Researcher: The target is a DUF3227 domain-containing protein: MLGVNVGDLLRKASEALGPSIHDVLKFHLRKNLGEDPFLVVEKNPRRFLDALMLTAGSENAVVYLKLLCIQLNKMGININETEFINAFKERKPDKLKKALGLT

The starting nanobody, numbered sequentially along its chain, is: DVQLVESGGGLVQAGGSLRLSCAASGFTGSTFLMYWGRQAPGKGREWVSDIFVSSGNKYYASSVKGRFTISRDNAKNTLYLQMNNLKPEDTALYYCVKVYVDRDMTLRDVWGQGTQVTVSS

Predicted starting complex, target first:
Amino acid sequence: MLGVNVGDLLRKASEALGPSIHDVLKFHLRKNLGEDPFLVVEKNPRRFLDALMLTAGSENAVVYLKLLCIQLNKMGININETEFINAFKERKPDKLKKALGLT
Amino acid sequence: DVQLVESGGGLVQAGGSLRLSCAASGFTGSTFLMYWGRQAPGKGREWVSDIFVSSGNKYYASSVKGRFTISRDNAKNTLYLQMNNLKPEDTALYYCVKVYVDRDMTLRDVWGQGTQVTVSS
Repeated sequence: MLGVNVGDLLRKASEALGPSIHDVLKFHLRKNLGEDPFLVVEKNPRRFLDALMLTAGSENAVVYLKLLCIQLNKMGININETEFINAFKERKPDKLKKALGLT
Repeated sequence: DVQLVESGGGLVQAGGSLRLSCAASGFTGSTFLMYWGRQAPGKGREWVSDIFVSSGNKYYASSVKGRFTISRDNAKNTLYLQMNNLKPEDTALYYCVKVYVDRDMTLRDVWGQGTQVTVSS
């Protein structure tokens, strides 16, 4: 998909969850990472996951990823939840791009 | 179905203290985070402090850090904000927000109506 990347898709999915969770979580992740978390996820999904777990806890991190998966499916990006979540264990975006249908 | 009721506001002299409570009722599923916001007259809403329930991590706006303490009593399903060394600029309607995931994996946020804090100089 021309002009569409991992960070933009995930940002849109997170925004769809509502401003409370999106704005609060983005603020804290940005402080932890030193940069926009949706730019980080494009380059290093594991670094995003580690920051998310540190901020929200491991259980809530998984819940957040499941919620993102639900939003992406509502947006018409047919993805497998298990493949999507597991892709965040990688330090390179290859598996995440494949899970999102970008490769 | 979920309700939040804030209490503990009032009129207090500068330098004084107040403890706000936010009592949650109703079934909520899995709570993701709770936070306090405030809105001064004629101003926009300001995030004050939050707590992520799973990690227990607590965060504060720079304007209140060191003076305010957020806490939660799981057994009573109640969020607290201890406010010390209050200043006139802390005058606002204080409200709590609960962000949770219901049994259908739907994210919901619920807002209380707020409790007024007025700090006189």

Modeller: Every structure and binding outcome here is computed, not measured.

Researcher: Binder Phe52 in CDR2 rests against target Leu25, His28, Thr55 and Ala56. Is p.Phe52Trp a downgrade?

Modeller: No, a predicted lateral move, so Phe52 stays. Tryptophan also reaches target Ile21, but binder Phe32 and Ser55 lose contacts, perhaps cancelling the gain.

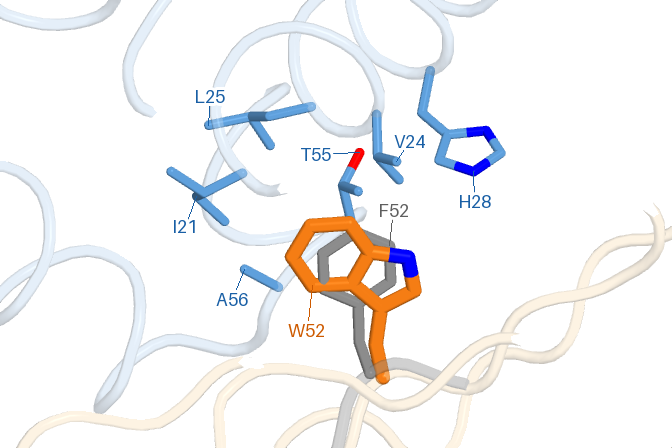
The p.Phe52Trp site, old side chain gray and new orange, with target Ile21, Leu25, His28 and Thr55 in blue. These views use one predicted model apiece and draw its polar contacts as dashes; the text counts only contacts that most of the models share.

Researcher: Would p.Phe52Thr, at that same spot, make a stronger or weaker candidate?

Modeller: Far weaker, the predictions suggest. No reliable pose emerges; threonine is probably too small and polar for this patch.

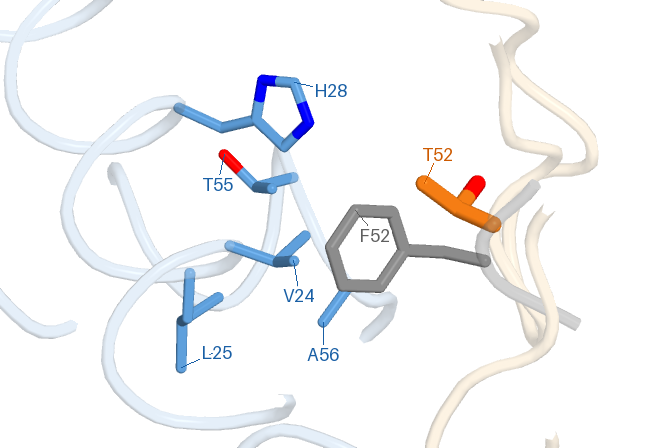
The p.Phe52Thr mutant laid onto the earlier pose, with target Leu25, His28 and Thr55.

Researcher: Binder Phe32 touches target Ile21, Ala56, Asn60 and Tyr64; binder Ser55 meets target Thr55 and Ala56; binder Tyr59 meets target His28 and Thr55. Does combining p.Phe32Ser, p.Ser55Met and p.Tyr59Leu keep, gain or lose binding?

Modeller: It is expected to lose heavily. The binder cannot be placed confidently, and no single change can be blamed.

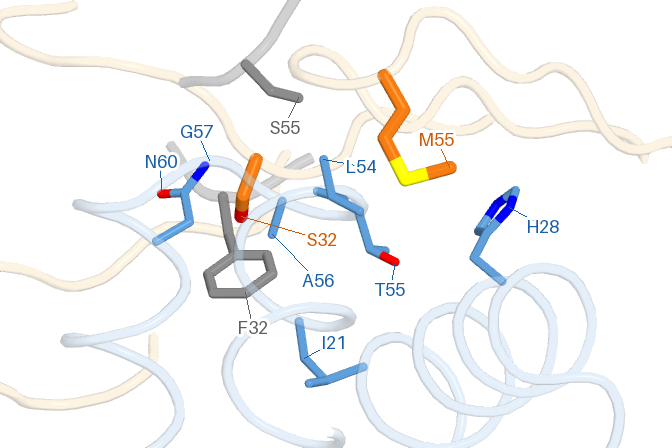
Changes p.Phe32Ser and p.Ser55Met, with target Ile21, Thr55 and Asn60.

Researcher: Binder Ser30 in CDR1 has no stable contact. How would binding shift with p.Ser30Arg?

Modeller: It is predicted to strengthen, making this mutant the incumbent. Arginine forms a salt bridge with target Glu59, hydrogen-bonds to Asn60 and touches Val63. Its length and positive charge likely exploit a surface beyond serine's reach.

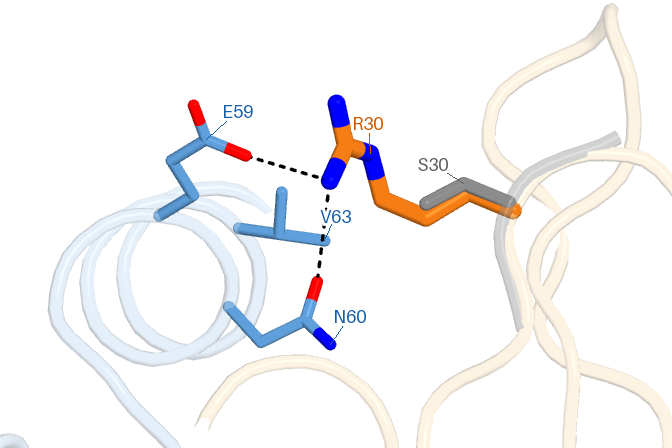
The p.Ser30Arg site, with target Glu59, Asn60 and Val63.

Researcher: Binder Leu33 now touches target Val24. Is p.Leu33Trp an improvement?

Modeller: No, a large predicted step backward. Tryptophan adds target Ile21, but binder Tyr35 loses its hydrogen bond to target Ser20, and binder Val101 leaves target Leu67. The bulky ring may displace its neighbours.

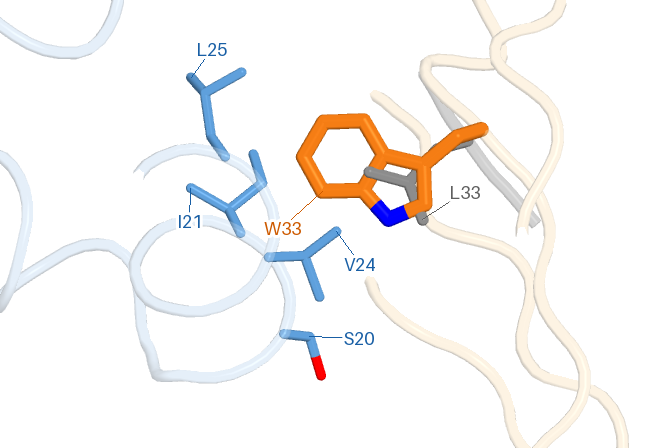
The p.Leu33Trp site, with target Ser20, Ile21 and Val24.

Researcher: Is p.Leu33Phe, replacing the same leucine, a downgrade?

Modeller: No, a predicted upgrade, and the new incumbent. Phenylalanine also spans target Ile21 and Val24, but binder Tyr35 and Val101 keep their contacts. A single ring seems to fill this hydrophobic space without crowding it.

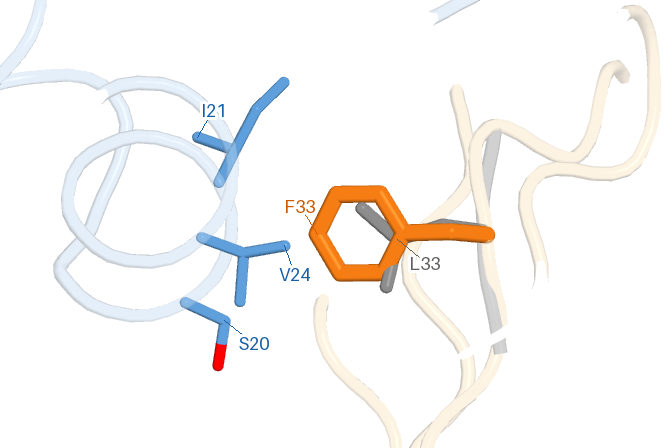
The p.Leu33Phe site, with target Ser20, Ile21 and Val24.

Researcher: Binder Ser55 hydrogen-bonds to the target's Thr55 backbone and touches Ala56. Would p.Ser55Asp be stronger or weaker?

Modeller: Much weaker, as modelled. Aspartate trades those contacts for a bond to the target's Gly57 backbone. A charged group may fit poorly where the small hydroxyl sits.

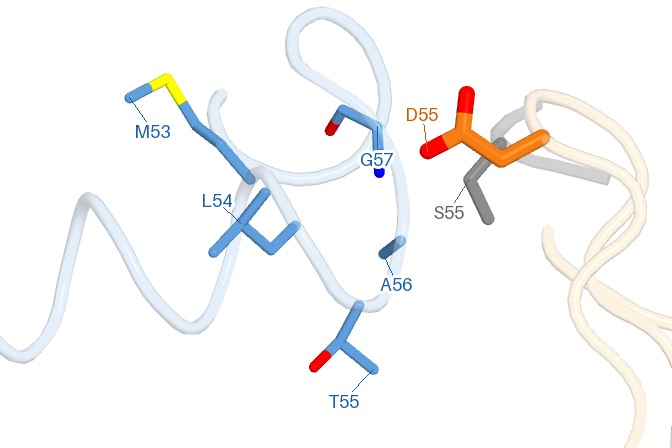
The p.Ser55Asp site, with target Thr55, Ala56 and Gly57.

Researcher: Binder Phe32 now lies against target Ile21, Asn60, Val63, Tyr64 and Leu67. Does p.Phe32Gln keep, gain or lose binding?

Modeller: It is expected to lose binding. Glutamine holds only target Asn60, with a hydrogen bond, while binder Arg30 loses its own bond there. Giving up hydrophobic packing probably contributes.

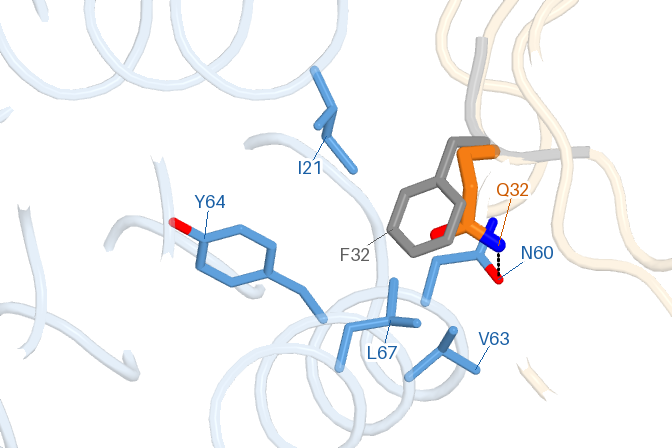
The p.Phe32Gln site, with target Ile21, Asn60 and Val63.

Researcher: Binder Arg30 pairs with target Glu59, binder Phe52 covers the patch around target Leu25, and binder Val101 touches target Leu67. How would binding shift with p.Arg30Ala, p.Phe52Arg and p.Val101Gly?

Modeller: It is predicted to weaken sharply, leaving no dependable pose. Removing the salt bridge, putting charge on a largely nonpolar patch and losing packing could each contribute.

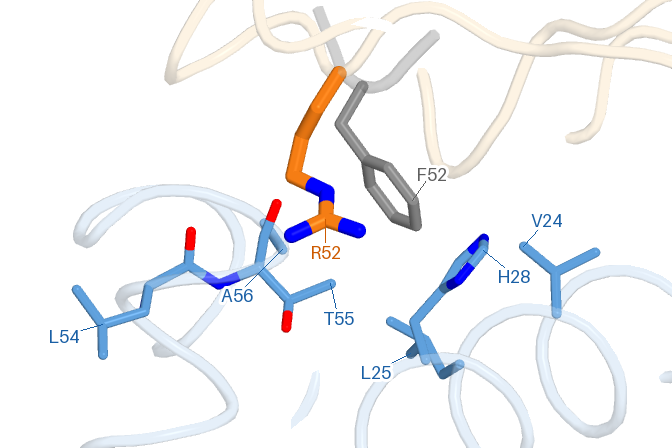
Change p.Phe52Arg laid onto the earlier pose, with target Leu25, His28 and Thr55.

Researcher: Binder Tyr35 hydrogen-bonds to target Ser20. Is p.Tyr35His an improvement?

Modeller: No, it is predicted to be on par, so Tyr35 stays. Histidine makes no lasting contact, suggesting that bond is dispensable.

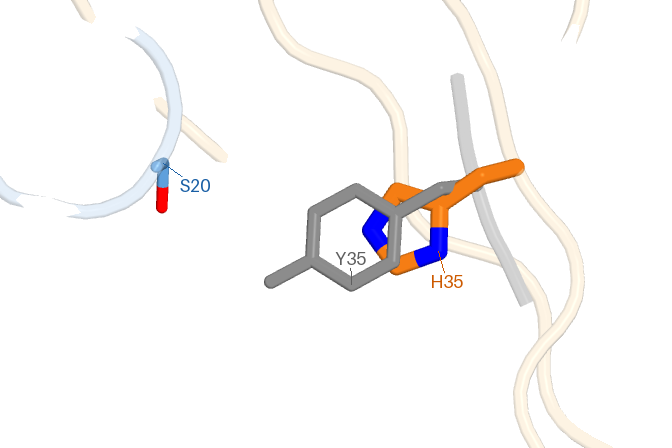
The p.Tyr35His site, with target Ser20.

Researcher: Binder Tyr59 leans on target His28. Is p.Tyr59Phe a downgrade?

Modeller: No, a lateral move in the predictions, and the incumbent stands. Phenylalanine keeps that contact, so the hydroxyl appears unnecessary.

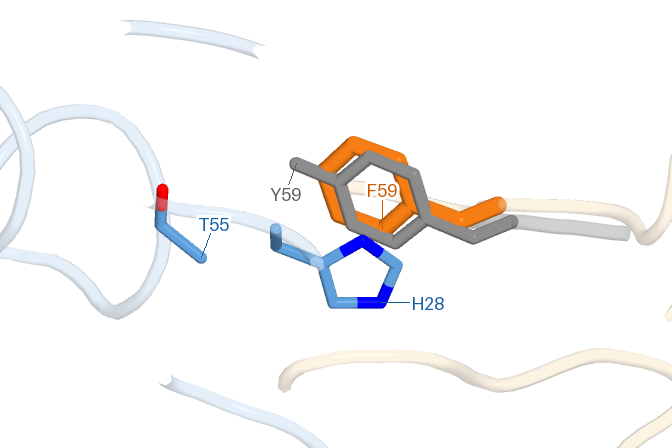
The p.Tyr59Phe site, with target His28 and Thr55.

Researcher: Binder Arg30, Phe32 and Ser54 all touch target Asn60, with the arginine also bridging to Glu59. Would p.Arg30Phe, p.Phe32Trp and p.Ser54Tyr together be stronger or weaker?

Modeller: Far weaker, by prediction. On the target, the phenylalanine meets Asn60, the tryptophan Ile21, Leu25, Asn60 and Tyr64, and the tyrosine Glu59. The lost salt bridge and added bulk are both plausible causes.

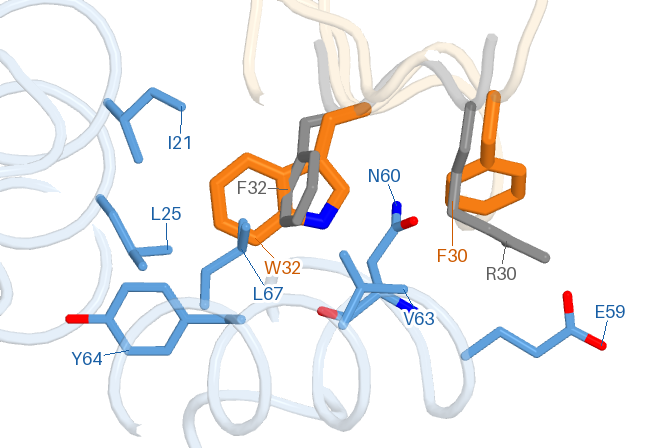
Changes p.Phe32Trp and p.Arg30Phe, with target Ile21, Glu59, Asn60 and Tyr64.

Researcher: Binder Phe32 and Ser54 still flank target Asn60, while binder Leu107 in CDR3 touches target Leu17 and Ile21. Do p.Phe32Leu, p.Ser54Glu and p.Leu107Phe together keep, gain or lose binding?

Modeller: They are expected to gain binding, and all are carried forward. The leucine retains target Asn60 and Val63, and the phenylalanine adds target Leu67. The glutamate hydrogen-bonds to the backbone of target Ser58, Glu59 and Asn60. A helix start like this often welcomes a carboxylate, perhaps offsetting repulsion from target Glu59, but no change can be credited alone.

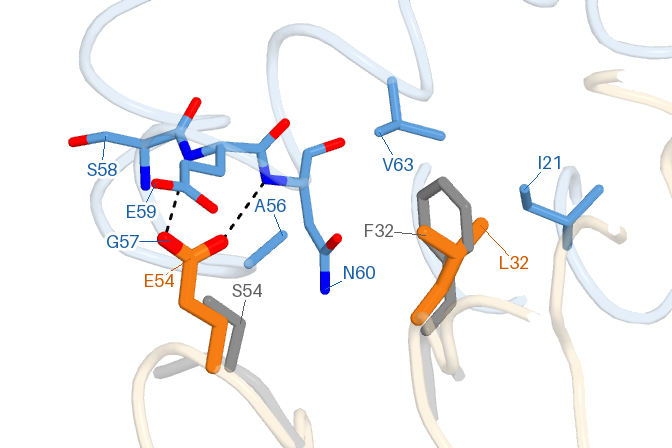
Changes p.Phe32Leu and p.Ser54Glu, with target Ser58, Glu59, Asn60 and Val63.

Researcher: Binder Arg30 bonds to target Glu59 and Asn60, binder Thr31's backbone to target Asn60, and binder Asp109 to target Ser20. How would binding shift with p.Arg30Val, p.Thr31Ser and p.Asp109Gly?

Modeller: Predicted binding weakens greatly. The serine keeps the backbone bond, but valine only grazes target Asn60 and Val63, and glycine has no stable partner. Losing polar contacts at both sites probably explains it.

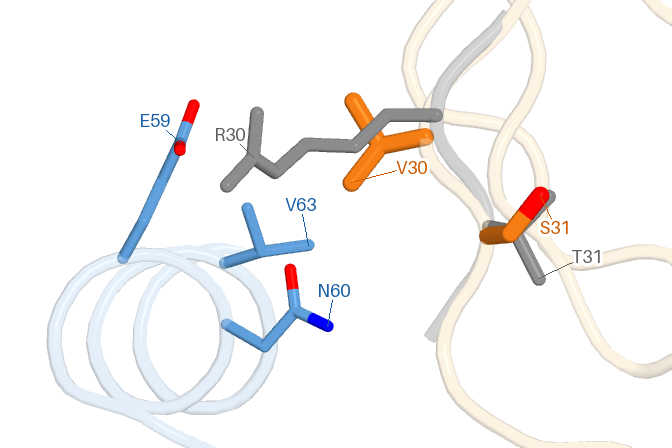
Changes p.Arg30Val and p.Thr31Ser, with target Glu59, Asn60 and Val63.

Researcher: Binder Arg30 and Glu54 hold the target's Glu59 region, and binder Phe52 its Leu25 patch. Is combining p.Arg30Thr, p.Phe52Val and p.Glu54His an improvement?

Modeller: No, a major predicted step backward, and the pose shifts. On the target, threonine hydrogen-bonds to Glu59, valine retains only His28 and Thr55, and histidine lies along Thr55, Ala56 and Gly57. The missing salt bridge, ring and backbone bonds may all matter.

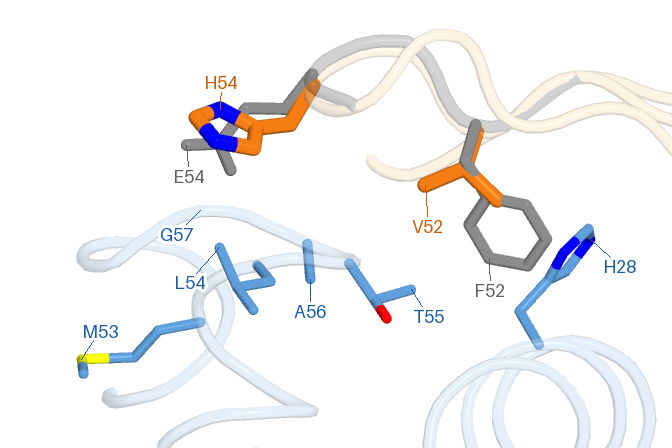
Changes p.Glu54His and p.Phe52Val, the old binder laid onto the new pose, with target His28, Thr55 and Gly57.

Researcher: Binder Tyr35 now only brushes target Ser20 and Val24. Is p.Tyr35Trp a downgrade?

Modeller: No, a predicted lateral move, so Tyr35 remains. Tryptophan settles against both and hydrogen-bonds to the target's Ser20 backbone. These contacts do not explain why nothing is gained.

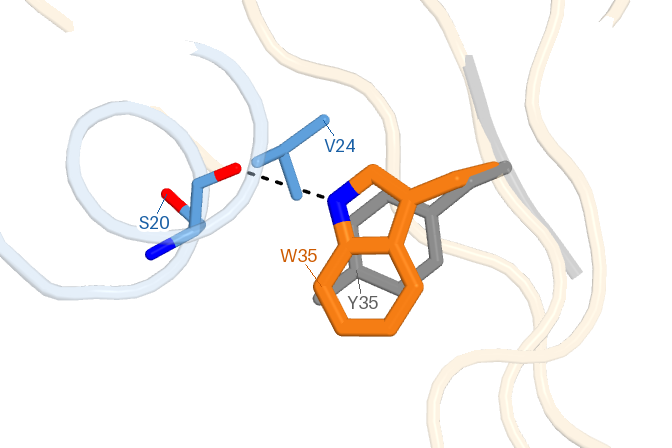
The p.Tyr35Trp site, with target Ser20 and Val24.

Researcher: Which design ranks highest overall?

Modeller: The mutant carrying p.Ser30Arg, p.Phe32Leu, p.Leu33Phe, p.Ser54Glu and p.Leu107Phe, predicted to bind far better than the start: DVQLVESGGGLVQAGGSLRLSCAASGFTGRTLFMYWGRQAPGKGREWVSDIFVESGNKYYASSVKGRFTISRDNAKNTLYLQMNNLKPEDTALYYCVKVYVDRDMTFRDVWGQGTQVTVSS

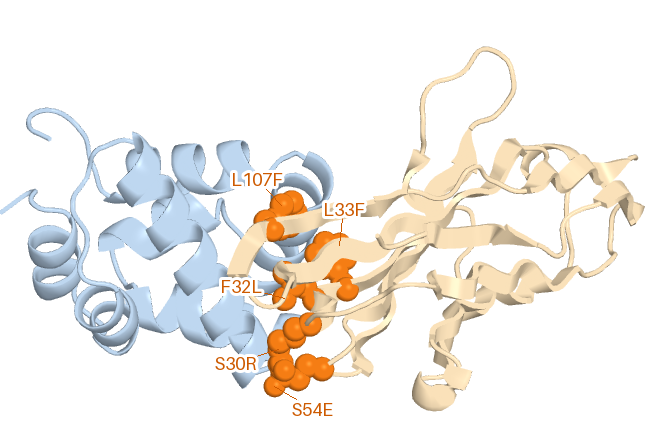
The whole final complex, target pale blue and binder pale orange, with side chains differing from the start as orange spheres.

Researcher: What does this target want from a binder?

Modeller: The predictions favor hydrophobic packing on its helices, bordered by polar contacts. On the binder, that means Phe33 against target Ile21 and Val24, an aromatic residue at 52 over target Leu25 and His28, Arg30 opposite target Glu59, and small, neutral Ser55 beside the target's Thr55 backbone. Binder Leu32, Glu54 and Phe107 are favored as a set, while positions 35 and 59 tolerate the other rings tried.

The predictions argue against giving the binder tryptophan at 33, threonine at 52, aspartate at 55 or glutamine at 32, and against combinations that strip several of its anchoring contacts at once.